# Exploring substitutions in a minibinder against an MmyB-like regulator

The target is the MmyB-like transcription regulator ligand binding domain-containing protein from Actinomycetes.

Target sequence: MPAVPALLLGRRNDVLAWNPLGHALLAGHLAPSAPERPDTRPNQLRLLFLDPHTRELYRDWADEAALAVASMRYVAARYPDDRLLAELVGDLSINSPEFARLWARHDVRLCSSGTKRLHHPHVGDLDLHYEVLHLPDSHGQRLLTHTAAAGSPSADALRLLH

Starting binder sequence: SLSKQLKVLAYLFASAYYQKKGKKKEAKKYVKLAEKVDKEAFEEFKKFNGFSVASDEEEFKKLLEYLKKAR

The two are predicted to dock like this:
Amino acid sequence: MPAVPALLLGRRNDVLAWNPLGHALLAGHLAPSAPERPDTRPNQLRLLFLDPHTRELYRDWADEAALAVASMRYVAARYPDDRLLAELVGDLSINSPEFARLWARHDVRLCSSGTKRLHHPHVGDLDLHYEVLHLPDSHGQRLLTHTAAAGSPSADALRLLH
Amino acid sequence: SLSKQLKVLAYLFASAYYQKKGKKKEAKKYVKLAEKVDKEAFEEFKKFNGFSVASDEEEFKKLLEYLKKAR
Repeated sequence: MPAVPALLLGRRNDVLAWNPLGHALLAGHLAPSAPERPDTRPNQLRLLFLDPHTRELYRDWADEAALAVASMRYVAARYPDDRLLAELVGDLSINSPEFARLWARHDVRLCSSGTKRLHHPHVGDLDLHYEVLHLPDSHGQRLLTHTAAAGSPSADALRLLH
Repeated sequence: SLSKQLKVLAYLFASAYYQKKGKKKEAKKYVKLAEKVDKEAFEEFKKFNGFSVASDEEEFKKLLEYLKKAR
């Protein structure tokens, strides 16, 4: 069984948990304990749009950004009274013209799987399959996993992360 | 299957949550549940000790309720 970087995301894309590989893959520049306290807890949307390390991590950042905003539009439509979600959207719109532009498009997507192309600062390029488990009783929580094809260069790169 | 691997991961996240809360019996229960679902996946994920979890109990209630139903 290959190594599986994994994250638990809240409704608003806060990182509620990660395994060591999930941390190393997506946010290795942050402390491994960052999710443990509200004041250090990462948010994947904020990282994607406001963090230079995360911006450089995605070889197809524009596609990743568009998908992330469309996914958040789906959440916003389902939870229209979530004030913390409205605050997050407002903060991102003020601080990122790219976010504001994508949000105004009103694209809506629910995505369960796909491919991410990464340029990792320590192990180089990774082509990973991701899977999303939407937890139906959790009010928007998602378990996100990443895998590489067996025997591929990406599988070798994942092994080097730990 | 992928769903079994995802259940293993969810149980290990639940175990890490209870360990952070000092509830060692509950943490061990979820370790055993994870192993029972898929021993091969469990052994691979066990190699990567040091899961980090949010301490906010409200955020984990939904995961715990899902896992109780899935048992």

Every structure here is computed rather than measured, as is every verdict on whether a substitution strengthens, weakens or maintains binding.

## E59H

The E59H mutant ranks lower than the starting design, which remains the current lead. In the binder's fourth helix, Glu59 rests against the target's Leu16 and makes a backbone hydrogen bond to its Gln141. Histidine keeps both interactions, so the contacts do not explain the drop, though losing the negative charge may matter.

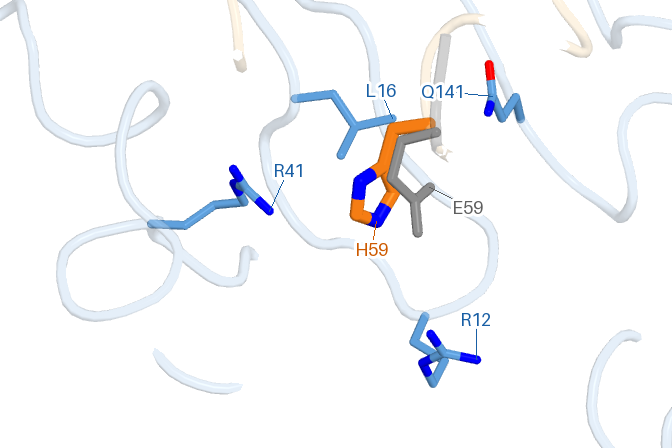
E59H beside target Arg12, Leu16, Arg41 and Gln141, with the old side chain in gray, the new one in orange and target residues in blue. Here and below, any dashes link polar atoms that lie close in one sampled model; the discussion ignores those that don't recur across predictions.

## F13L+K62T+K69E

Predicted binding is essentially unchanged with F13L+K62T+K69E, and these substitutions are not kept. In the binder's first helix, Phe13 spreads across target Ala6, Ala17, Trp18 and Leu143, whereas the smaller leucine meets target Leu8. In the fourth helix, Thr62 retains target Ser138 but lets go of His139, and reversing the charge of binder Lys69 removes a salt bridge to target Asp137.

Other binder residues gain contact with target Pro2 and Val4 while losing Ala6 and Pro20. Either the lost interactions are worth little or the new ones offset them.

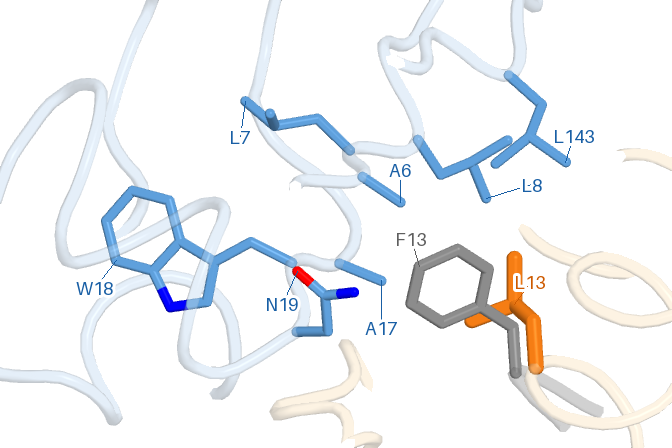
F13L among target residues including Ala6, Leu8, Ala17, Trp18 and Leu143.

## A10L

A10L makes predicted binding much stronger, and this mutant becomes the current lead. Ala10, in the binder's first helix, only grazes target Leu143, while leucine is long enough to settle against it. The likely benefit is that a nonpolar side chain now fills underused space beside a hydrophobic patch, shielding it from water.

Elsewhere, binder Ser52 gains contact with target Glu36. The improvement comes even though binder Phe13 loses target Ala6 and Leu143, and binder Tyr66 loses target Leu135.

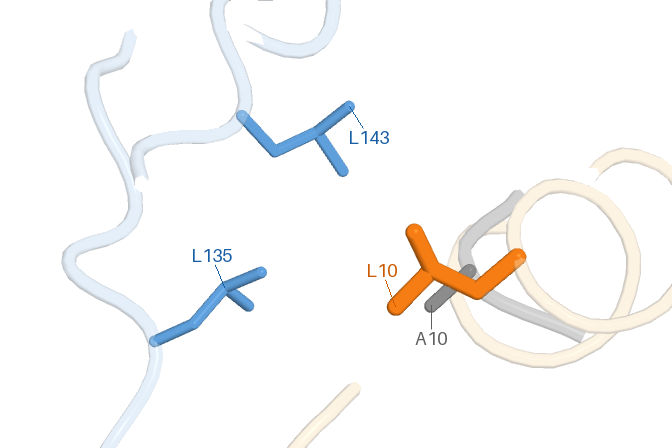
A10L next to target Leu135 and Leu143.

## Q5Y+A41L+V53F

With Q5Y+A41L+V53F, the design ranks far lower than the current lead. Beforehand, Gln5 in the binder's first helix and Ala41 in its third both touch target Met1, while Val53, in the loop between the third and fourth helices, lies against target Ala17.

The mutant cannot be placed reliably on the target, so its contacts are unknown. All three substitutions add bulk, which makes crowding plausible, but none can be blamed individually.

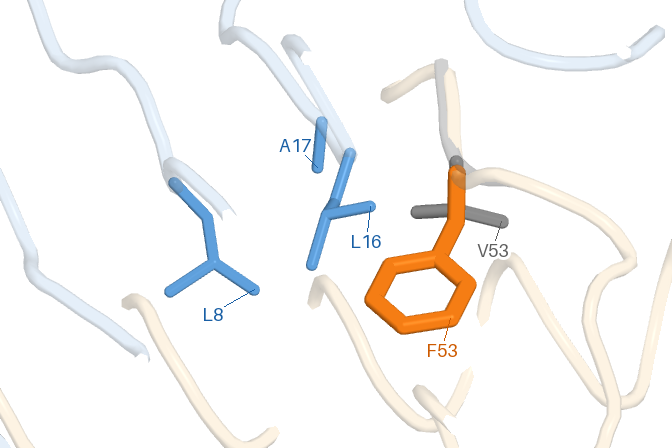
V53F with target Leu8, Leu16 and Ala17.

## F45R+F48H+E59N

Predicted binding is much weaker for F45R+F48H+E59N. Phe45, in the binder's third helix, brushes target Val4 and Asn19, and arginine finds no lasting partner there. In the binder's loop, His48 preserves the contacts with target Pro20 and His162 and adds a hydrogen bond to the latter.

In the current lead, binder Glu59 touches target Gly10, Leu16 and Gln141 and hydrogen-bonds to the backbone of Arg11. The shorter, neutral asparagine keeps only the Leu16 contact and the backbone bond to Gln141. That retreat could be costly, as could putting a charge in place of Phe45.

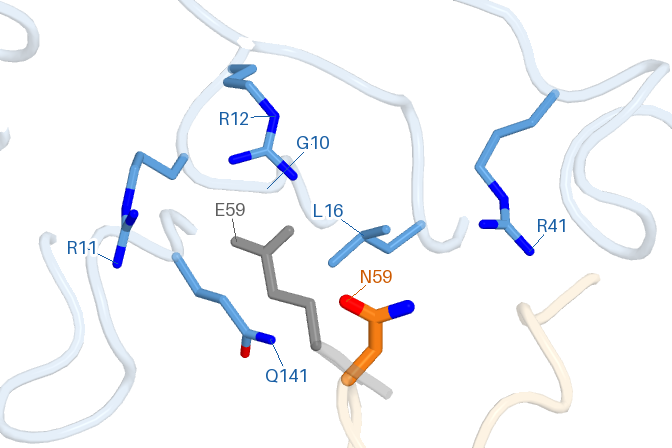
E59N with target Gly10, Arg11, Arg12, Leu16, Arg41 and Gln141.

## V53R

On its own, V53R ranks far lower than the current lead. Binder Val53 offers a compact nonpolar surface to target Ala17, and with arginine there the prediction yields no dependable complex. Its neighbours, binder Ser52 and Ala54, form backbone hydrogen bonds with Trp18 and Leu16 on a target strand. A long, charged side chain probably cannot fit where the chains run so close, and poor tolerance of bulk would also agree with the earlier mutant containing V53F.

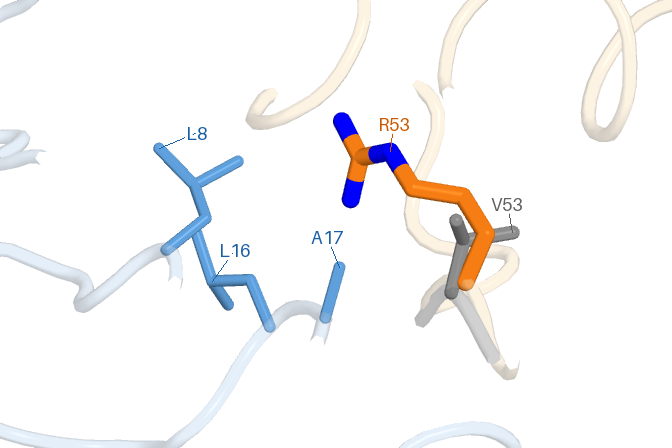
V53R with target Leu8, Leu16 and Ala17.

## F51I+S52W+E59D

The combination F51I+S52W+E59D weakens predicted binding. In the binder's loop, Ile51 only skims target Asn19 and Pro20, which phenylalanine covered. Trp52 now lies against those residues, but gives up serine's hydrogen bonds to target Trp18, Pro32 and Glu36. The backbone bond between binder Ala54 and target Leu16 also disappears, suggesting that the loop peels away from the strand.

Binder Asp59 keeps its negative charge but holds on to only Gln141 of its former target partners. The cost may therefore be shared between loop and helix.

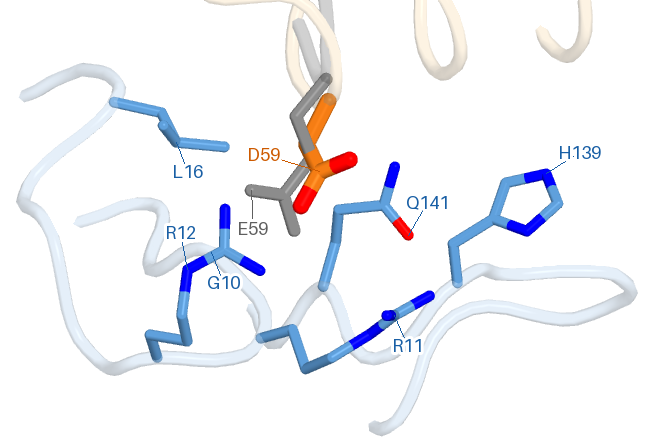
E59D with target Gly10, Arg11, Arg12, Leu16, His139 and Gln141.

## A54T

A54T ranks about level with the current lead and is not adopted. Like alanine, threonine at this loop position touches target Leu16 and pairs with its backbone. Binder Ser55 gains hydrogen bonding to the backbone of target Glu36, while other interactions lapse, including a salt bridge from binder Glu57 to target Arg41. A small branched side chain seems to be accommodated without any net advantage.

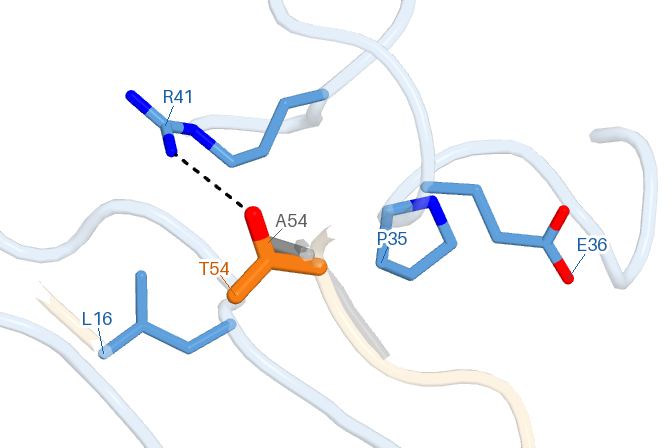
A54T near target Leu16, Pro35, Glu36 and Arg41.

## D56S

Predicted binding becomes much weaker with D56S. Asp56, in the binder's loop, sits against target Pro38 and forms a salt bridge with Arg41. Serine has no charge and scarcely reaches the arginine, and binder Ala54 loses its contact with that residue too. Since this is a lone substitution, it suggests that an acidic partner for target Arg41 helps to secure the loop.

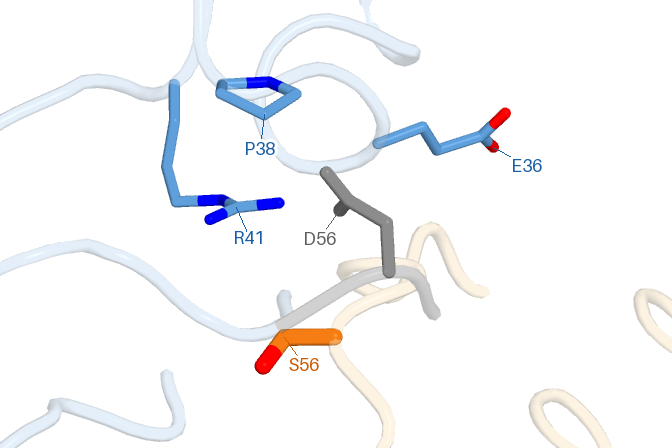
D56S beside target Glu36, Pro38 and Arg41.

## E44D+G50L+A54V

The E44D+G50L+A54V mutant ranks far lower. In the current lead, Glu44 of the third helix lightly touches target Met1, binder Gly50 just reaches target Trp18 and Pro20, and binder Ala54 pairs with target Leu16. No trustworthy arrangement emerges for the mutant. Position 54 has already accepted threonine, which resembles valine in shape, so suspicion leans toward G50L, although this mutant cannot separate the three.

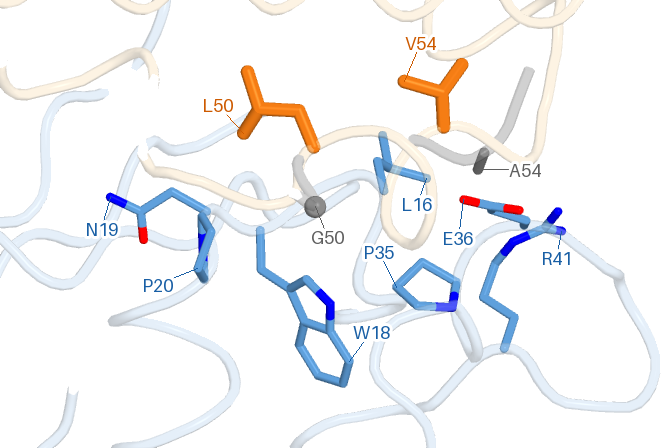
A54V and G50L, with the mutant laid onto the earlier design's pose, near target residues including Leu16, Trp18, Pro20 and Arg41.

## F51Y

F51Y leaves predicted binding about where it was, so the current lead stands. Tyrosine lies against target Asn19 and Pro20 just as phenylalanine does, and binder Phe13 picks up a contact with Asn19. The aromatic ring appears to do the work at this loop position, with no evident gain from the hydroxyl.

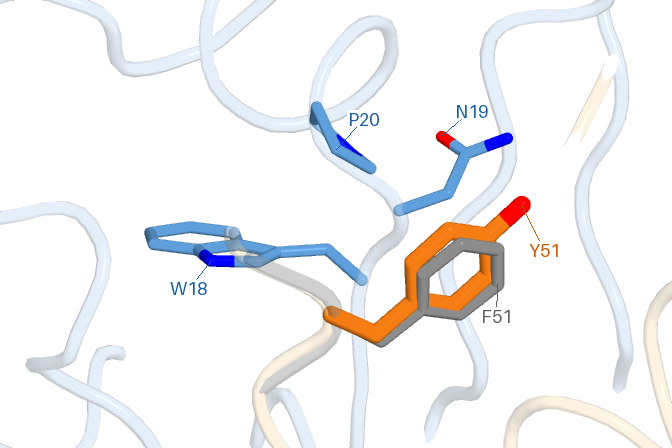
F51Y with target Trp18, Asn19 and Pro20.

## N49H

The ranking hardly moves with N49H, and the substitution is set aside. Asparagine and histidine alike make only glancing contact with target Pro20. This position in the binder's loop seems too peripheral for the exchange to matter.

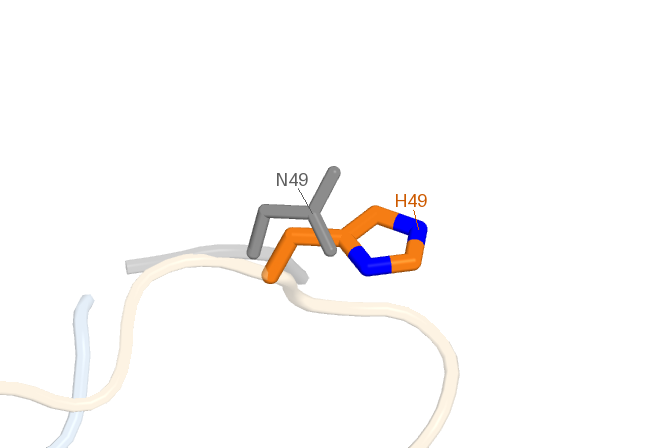
N49H, with no target residue near enough to be drawn.

## G50M

G50M ranks far below the current lead. Binder Gly50 has only marginal contact with target Trp18 and Pro20, yet methionine leaves the binder without a credible placement. Glycine can adopt backbone angles that other residues disfavor, and it fits where a side chain would clash. Either property could explain both this result and the mutant containing G50L, so sparse contact does not mean a position is free to change.

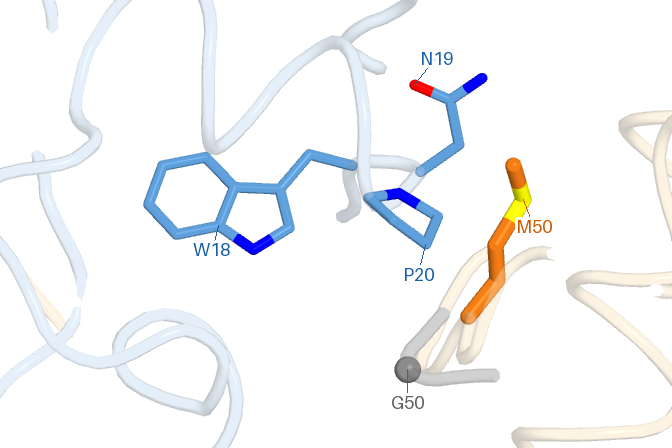
G50M, with the mutant laid onto the earlier design's pose, beside target Trp18, Asn19 and Pro20.

## L10Y

With L10Y, predicted binding is much weaker. Binder Leu10 rests on target Leu143, and tyrosine extends that contact to Leu133 and Leu135. Farther away, however, binder Ser52, Ala54 and Glu59 lose their packing against target Glu36, Arg41 and Gly10, respectively.

The larger ring may nudge the binder out of position, or its hydroxyl may be poorly suited to a patch of leucines. Among the residues tried here, alanine appears too small and tyrosine too large or polar.

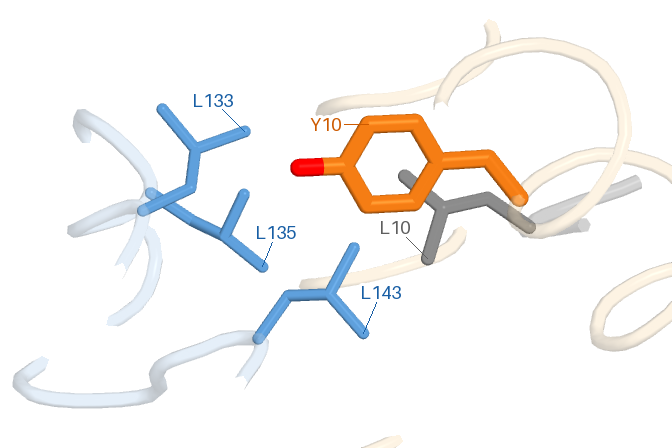
L10Y against target Leu133, Leu135 and Leu143.

## A54G+E59R+Y66W

A54G+E59R+Y66W sends the design much lower in the ranking. The binder takes up a different pose in which none of the new residues engages the target consistently. Previously, binder Ala54 paired with target Leu16, binder Glu59 bonded to target Arg11 and Gln141, and Tyr66 in the fourth helix leaned on target Pro136. Glycine may loosen the loop, and arginine may be repelled near the target's own arginines, but the individual effects are unresolved.

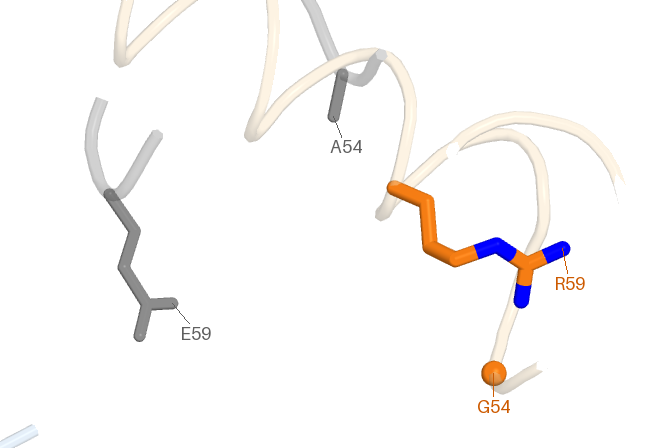
E59R and A54G, with the old binder laid onto the new pose and no target residue near enough to be drawn.

## F48E+A54T+S55D

Predicted binding is stronger with F48E+A54T+S55D, and all three substitutions join A10L in the current lead. In the binder's loop, Glu48 keeps phenylalanine's contacts with target Pro20 and His162 while adding hydrogen bonds to Asn19 and the backbone of Leu21. A carboxylate is well suited to accepting bonds from such amide groups.

Binder Thr54 maintains the pairing with target Leu16 and hydrogen-bonds to Arg41. Where binder Ser55 had no stable partner, Asp55 forms salt bridges with target Arg37 and Arg41 and a backbone bond with Glu36. Binder Asp56 loses its own bridge to Arg41, so Asp55 seems to inherit that role. A54T was neutral alone, which points to the acidic substitutions or to cooperation among the three.

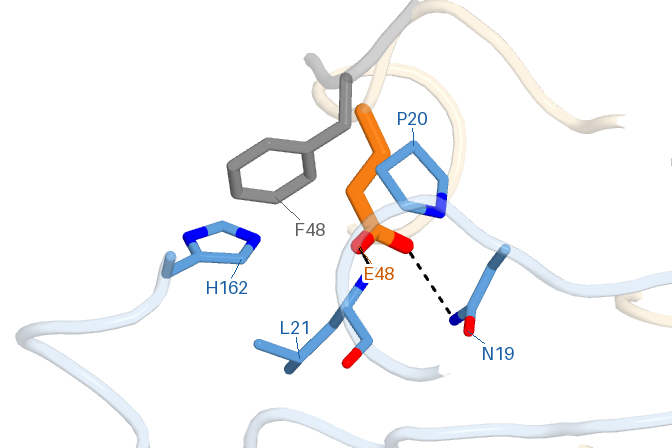
F48E among target Asn19, Pro20, Leu21 and His162.

## L9Y+A14V+F51Y

Against the updated lead, L9Y+A14V+F51Y ranks far lower. In the binder's first helix, Leu9 only brushed target Ala6, Asn19 and Thr145, whereas tyrosine touches Met1 and hydrogen-bonds to Asn19. Binder Val14 reaches target Leu135 and Leu143, where alanine had no consistent contact.

These gains belong to a changed pose, in which binder Tyr51 has left target Asn19 and Pro20. F51Y was tolerated alone in the previous lead, so added bulk on the first helix is the likelier cause.

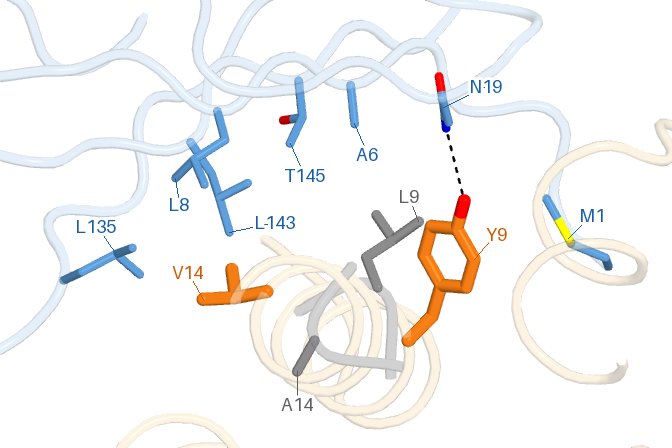
L9Y and A14V with target residues including Met1, Asn19, Leu135 and Leu143.

## The final design: A10L+F48E+A54T+S55D

The best design overall carries A10L+F48E+A54T+S55D. It ranks far higher than the starting binder, and its interface is predicted with confidence.

Final binder sequence: SLSKQLKVLLYLFASAYYQKKGKKKEAKKYVKLAEKVDKEAFEEFKKENGFSVTDDEEEFKKLLEYLKKAR

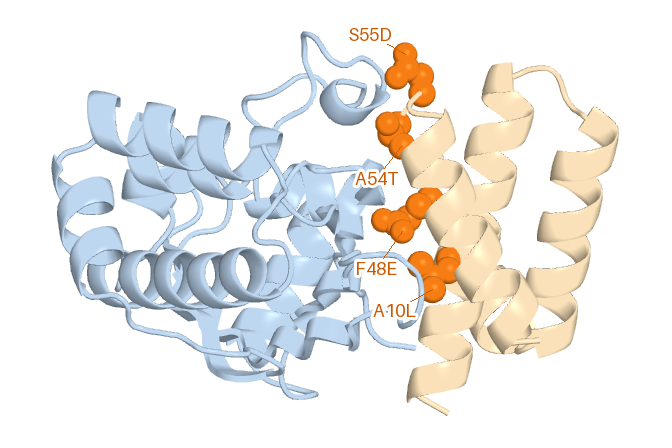
The whole final complex, with the target in pale blue, the binder in pale orange and side chains that differ from the start as orange spheres.

## What this target wants from a binder

The predictions favor a well-fitted hydrophobic face on the binder's first helix. Leu6 and Leu10 cover the target's patch of Leu133, Leu135 and Leu143, with Phe13 alongside on target Leu8, Ala17 and Trp18. Leucine at position 10 gives the clearest individual gain.

They also favor a binder loop that hugs the target strand from Leu16 to Trp18. That means glycine at 50, an aromatic ring at 51, compact valine at 53, and backbone pairing from serine at 52 and alanine or threonine at 54. Acidic binder residues suit the surroundings: an aspartate at 55 or 56 to meet target Arg41, glutamate at 59 near target Gln141 and, at least in the combination tested, glutamate at 48 beside target Asn19.

The predictions argue against bulky side chains at binder positions 50 and 53, tyrosine at 10, replacing Glu59, and leaving target Arg41 without an acidic partner. Extra local contacts tend not to pay when the loop loses its hold on the target.